# Fitting a minibinder to a Nocardia ESAT-6-like protein

The starting design is a 73-residue minibinder that lays two helices along the helices of its target, an ESAT-6-like protein from Nocardia.

Target sequence: MSTPEPAVSADLEQVKALGVTALGIANQCRDGLTALEADVREVLEGWTGNNSDAFSAGWDEFHQGAVEVWDALVELASKLGVTADTLRTTDQTSATGTSLNMT

Starting design: SFEYMLSTLAPAREVTLQLLEIFEKKEEEVEGSDEEGLEKVLDILDTIRKTLYLISSATSRAEDLEAMAAEAQ

Predicted starting complex, target first:
Amino acid sequence: MSTPEPAVSADLEQVKALGVTALGIANQCRDGLTALEADVREVLEGWTGNNSDAFSAGWDEFHQGAVEVWDALVELASKLGVTADTLRTTDQTSATGTSLNMT
Amino acid sequence: SFEYMLSTLAPAREVTLQLLEIFEKKEEEVEGSDEEGLEKVLDILDTIRKTLYLISSATSRAEDLEAMAAEAQ
């Protein structure tokens, strides 16, 4: 009976936890972007000229970049194994420790 | 507000940096001994570097827009 090296197991759990955290942050970023869009609309109300045009162009680029951050965090989480199968494996570990047939 | 977005991007950057450190160490461990493992690690490192670049770019843009919005007040 051999036990896998604890360092390898700890690294895997740390990576999974970071992946879950990244996905949570991606959701927060998306929600924040929606709220920020309303703020940007208020700032631009009645504001015209070259500085307003520069701000609006910068906002468009930021909005696209924020969507790309969300996509990248989701892609990263997927590559780290933060998927239904990973969650199922984690649930299976919990079920071993606390399993009761409740359903 | 841009402050909320910056408070969201900061932990995203921290998480991504922690993953970078872990996978750079993993690359050293598998280099020269596990060719298939190395390819997987390098693919993940590419994704990590892309993510870090995007976060840094978005953070810089948010700071610029915050400053521009403050001047409009």

Target residues are always marked "target"; all others belong to the binder. On helix 1, V15 and L19 meet a hydrophobic patch around target L18. On helix 2, L65 rests against target F55, G58, W59 and F62, while D43, K50 and R61 form salt bridges with target K79, E75 and E61, respectively.

Nothing here is measured: structures and binding effects alike are computational predictions. Each mutant is compared with the reference, the best design so far.

## Contacts along both helices

Q: How does S1K+A62F+L65Y alter the way the binder recognises the target?

A: Predicted recognition worsens greatly. Y65 keeps most of leucine's partners but loses target F62, which position 62 still touches. K1 only grazes the target. Two new aromatic rings a turn apart may crowd this patch.

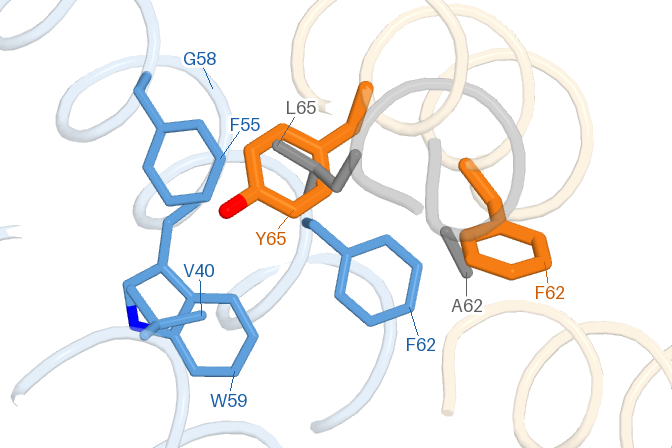
L65Y and A62F near target F55, W59 and F62, with old side chains gray, new ones orange and target residues blue. Each close-up shows one of several predicted models, with close polar atoms joined by dashes; a bond that most other predictions lack is treated as absent in the text.

Q: Does the T8V+D64R mutant hold on to the target more tightly?

A: Seemingly yes, by prediction, and it becomes the reference. V8 lies against target Q28 and C29 as threonine does, and M5 gains target C29. Position 64 has no lasting contact either way. Trading a hydroxyl for a methyl may suit the largely nonpolar cysteine.

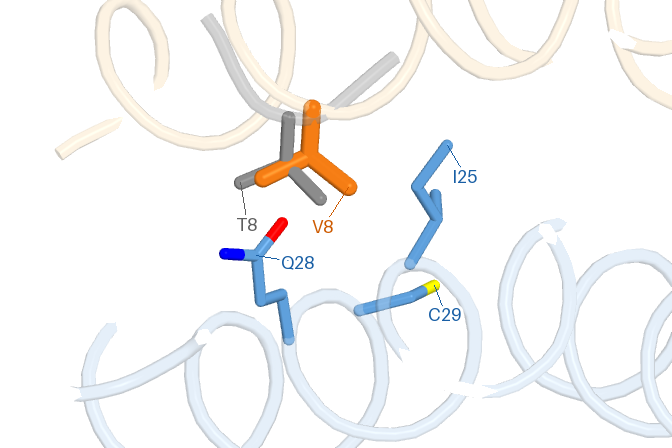
T8V beside target I25, Q28 and C29.

Q: Does V15R+Q18V+A72L leave binding unchanged?

A: No, predicted binding drops sharply. R15 keeps target T21 but loses target L18, which V18 now only brushes. Uncovering that leucine plausibly outweighs the contact L72 gains with target W47.

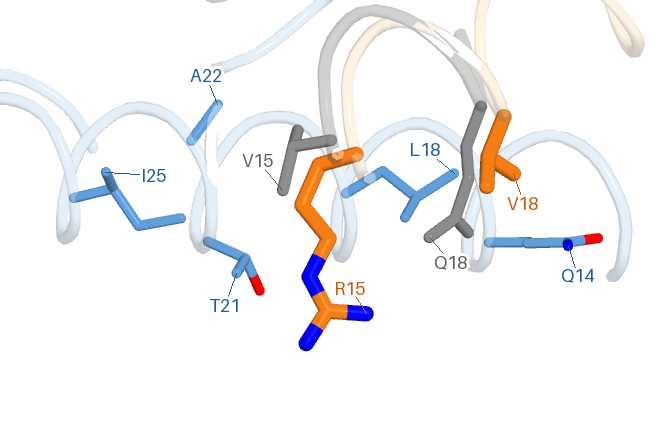
V15R and Q18V near target L18, T21 and A22.

Q: Is K25R+K26L+A62L affinity-enhancing, affinity-reducing or affinity-neutral?

A: Affinity-enhancing in the prediction, so all three substitutions carry forward. Neither lysine has a steady partner, whereas R25 forms a salt bridge with target D11 and L26 grazes it. L62 puts a larger hydrophobic side chain against target F62. Either the charge pair or the fuller packing could help.

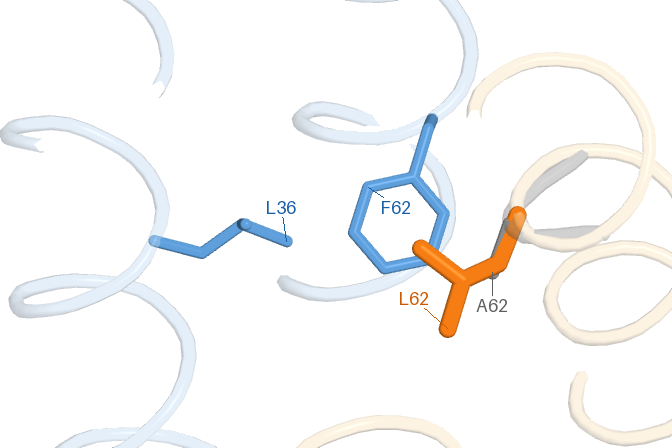
A62L beside target L36 and F62.

## The aliphatic and aromatic patches

Q: How does Q18V+L19Y+A69F alter recognition of the target?

A: Modelled recognition becomes much worse. Y19 keeps leucine's partners and adds hydrogen bonds to the backbone of target V15 and G19. V18 retains target L18, and F69 adds target V43. However, the binder's V15 loses target T21 and A22, suggesting that added bulk disturbs the neighbouring fit.

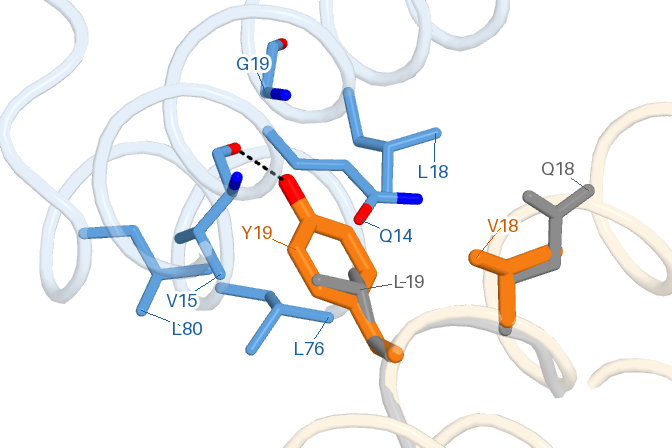
L19Y and Q18V among target V15, L18, G19, L76 and L80.

Q: Does F23H+R61S give a tighter hold?

A: Seemingly not; the predicted grip stays similar, and the reference stands. H23 keeps target V15 but releases target L80. S61 hydrogen-bonds to target E61, and R64 gains a salt bridge to that glutamate, perhaps compensating for the missing arginine.

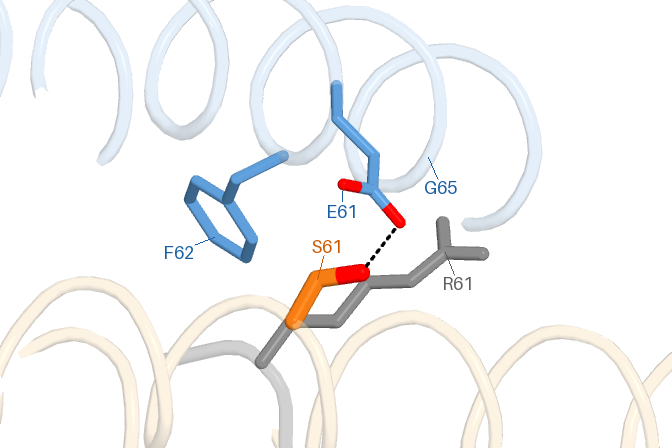
R61S beside target E61, F62 and G65.

Q: Does S1I+L65K leave binding unchanged?

A: No, computed binding falls steeply. The mutant cannot be placed reliably, so its contacts are unknown. In the reference, the S1 backbone hydrogen-bonds to target D39, and L65 sits among aromatic rings, where a charge would probably be costly to bury.

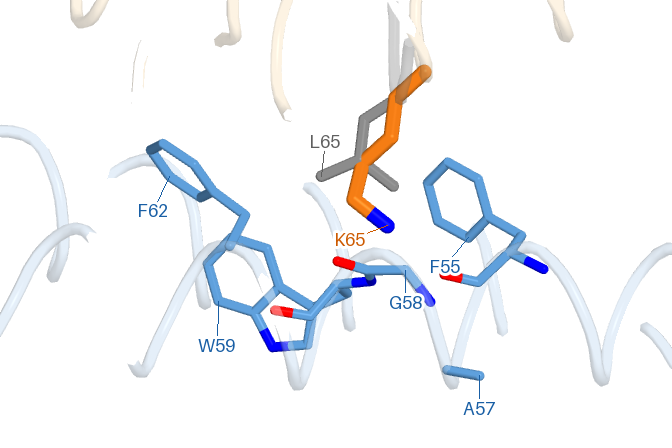
L65K, overlaid on the reference pose, near target F55, G58, W59 and F62.

Q: Is F2N+R25W affinity-enhancing, affinity-reducing or affinity-neutral?

A: Strongly affinity-reducing, as modelled. Phenylalanine at position 2 contacts target L36 and F55, while the smaller, polar N2 scarcely reaches target L36. W25 gives up the salt bridge to target D11. Both losses may matter.

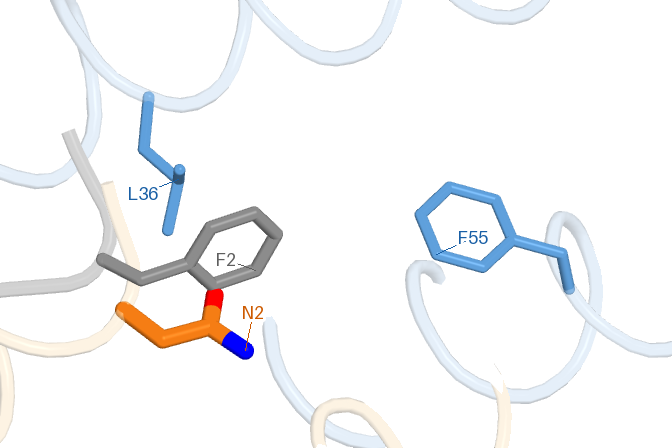
F2N beside target L36 and F55.

## Helix 2 and its neighbours

Q: How does L54Y+I55Y alter recognition?

A: Predicted recognition deteriorates badly. Y54 keeps target E68 and adds target V69, but Y55 hardly touches that valine, isoleucine's packing partner. T47 also stops packing against target K79. Adjacent tyrosines may be too bulky for the space between the helices.

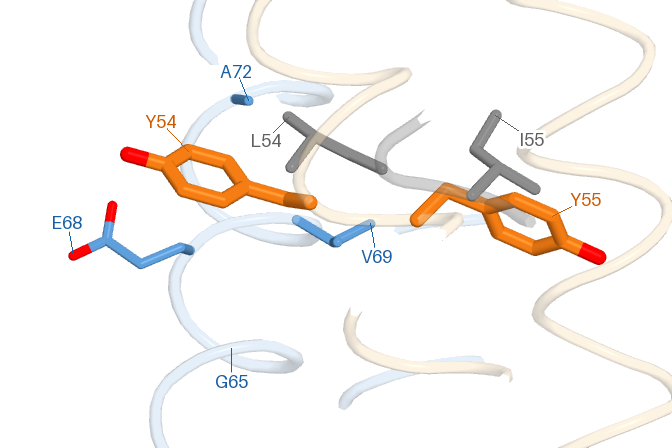
L54Y and I55Y facing target E68, V69 and A72.

Q: Does the L19I+M68V mutant hold on more tightly?

A: Seemingly not; its modelled grip loosens greatly. I19 loses target V15, and V68 loses target A54 while keeping target F55. Both new side chains branch next to the backbone, which may limit their reach and suit a helix less well.

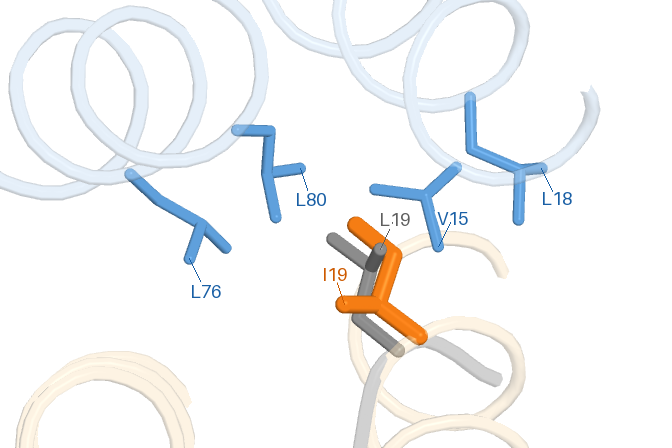
L19I among target V15, L18, L76 and L80.

Q: Does I44W+L65W leave binding unchanged?

A: No, predicted binding goes down. W44 adds target K79, and W65 adds target L36 and V40 plus a hydrogen bond to the backbone of target F55. Meanwhile, F2 loses target L36 and S1 loses its bond to target D39. W65 may be displacing the start of helix 1.

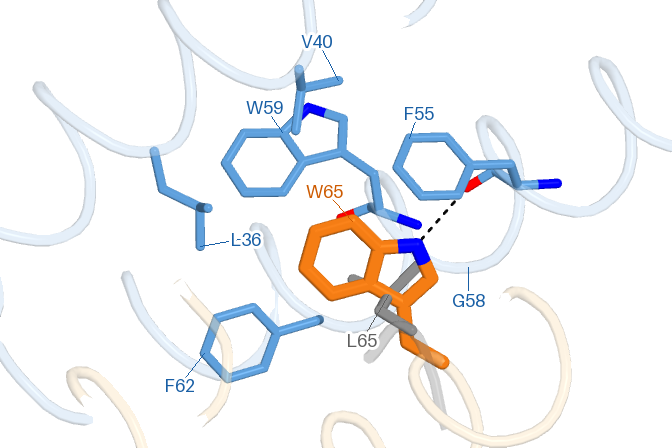
L65W among target L36, V40, F55, W59 and F62.

Q: Is L62F+M68L affinity-enhancing, affinity-reducing or affinity-neutral?

A: Affinity-reducing, by computation. Both positions keep their partners, but M5 loses target C29 and L36, and A58 shifts from target F62 to target G65. The cost may lie in this surrounding rearrangement.

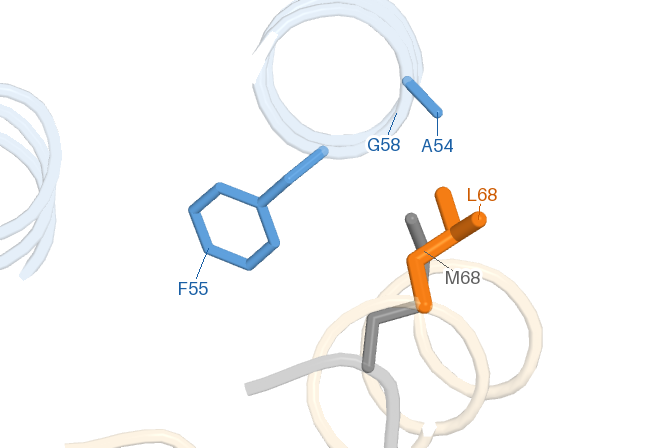
M68L beside target A54, F55 and G58.

## The central interface and its rim

Q: How does P11S+K50R alter recognition?

A: Predicted recognition improves, making this mutant the reference. S11 settles against target I25, which proline only skims, and A12 gains target L73. R50 loses lysine's salt bridge to target E75. Removing proline may let helix 1 sit more regularly, though neither substitution is tested alone.

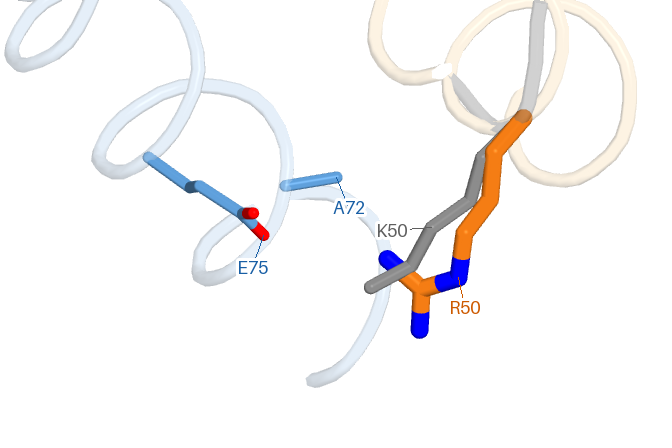
K50R near target A72 and E75.

Q: Does R25P+I55R+A58Q give a tighter hold?

A: Seemingly not; the computed grip loosens. P25 loses the salt bridge to target D11, and R55 retains little of isoleucine's contact with target V69. Q58 adds target G65, apparently too little to offset those losses and a proline within a helix.

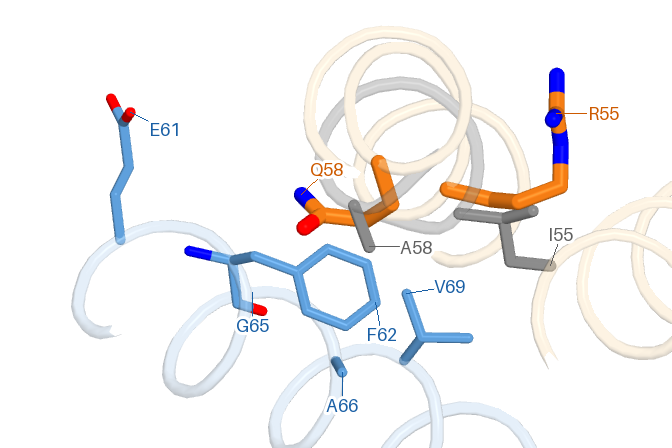
A58Q and I55R near target F62, G65 and V69.

Q: Does T16V+L38F leave binding unchanged?

A: Yes, predicted binding is about the same, and the reference stays. Position 16 still only brushes the target, and position 38 has no steady contact before or after. A12 loses target L73 without an evident penalty.

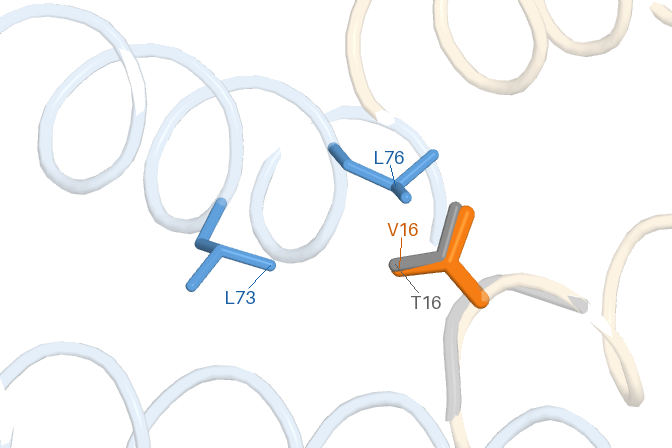
T16V near target L73 and L76.

Q: Is R50W+L54V affinity-enhancing, affinity-reducing or affinity-neutral?

A: Roughly affinity-neutral in the prediction, so neither substitution is kept. W50, like arginine, hardly engages the target. V54 retains target E68 and adds target V69, while A58 and L65 lose target F62. Gains and losses may cancel.

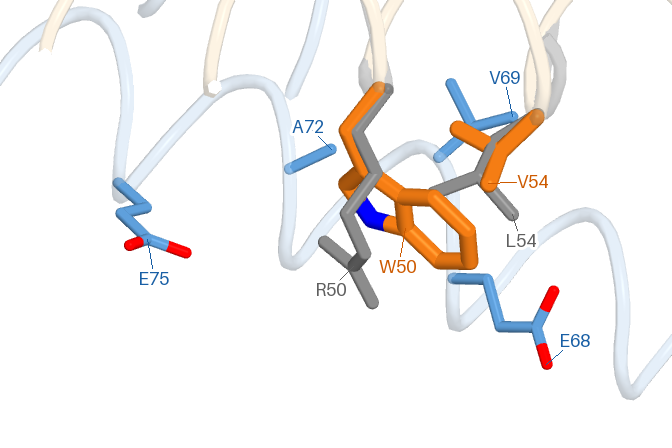
L54V and R50W near target E68, V69, A72 and E75.

Q: How does V15A+L19V+A58L alter recognition?

A: Modelled recognition worsens. A15 only skims the surface that valine covers, and V19 loses target V15 and L76. L58 extends beyond target F62 to target G65, A66 and V69, but the thinner packing on helix 1 probably counts for more.

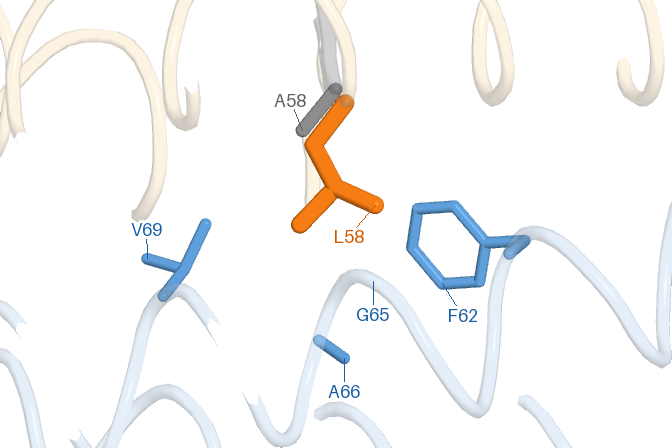
A58L beside target F62, G65, A66 and V69.

Q: Does the S11F+V15Y mutant hold on more tightly?

A: Seemingly not; its predicted grip is far looser, and no dependable bound arrangement emerges. In the reference, S11 touches target I25, and V15 fits against target L18, T21, A22 and I25. Two large rings may not fit there, although no contacts are available to confirm this.

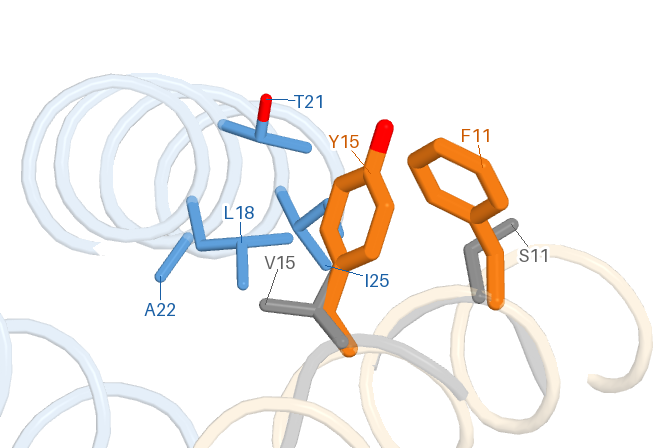
V15Y and S11F, overlaid on the reference pose, near target L18, T21, A22 and I25.

## The whole interface

The best design is T8V+P11S+K25R+K26L+K50R+A62L+D64R. It is predicted to bind far better than the start, with a confidently modelled interface.

Final design: SFEYMLSVLASAREVTLQLLEIFERLEEEVEGSDEEGLEKVLDILDTIRRTLYLISSATSRLERLEAMAAEAQ

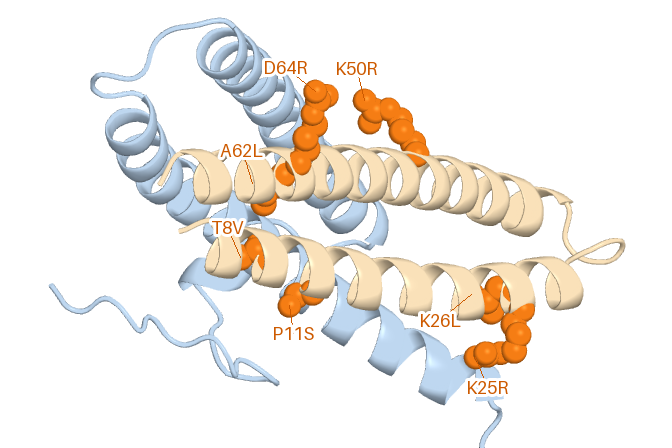
The final complex, with the target pale blue, the binder pale orange and side chains that differ from the start as orange spheres.

Every mutant combines substitutions, so preferences at single positions are inferences. The predictions favor medium-sized aliphatic side chains in the core: V15 and L19 around target L18, I55 against target V69, and L62 and L65 on the aromatic patch around target F62. F2, M5, V8 and M68 extend this hydrophobic surface.

They also favor serine over proline at position 11 and an arginine at 25 to pair with target D11. The salt bridge from position 50 appears dispensable, and positions 16 and 38 look tolerant.

The predictions argue against charges or aromatic rings at 15, 55 and 65, phenylalanine at 62, shrinking F2 or V15, and reshaping L19. They favor side chains that fill their own space while leaving their neighbours' contacts intact.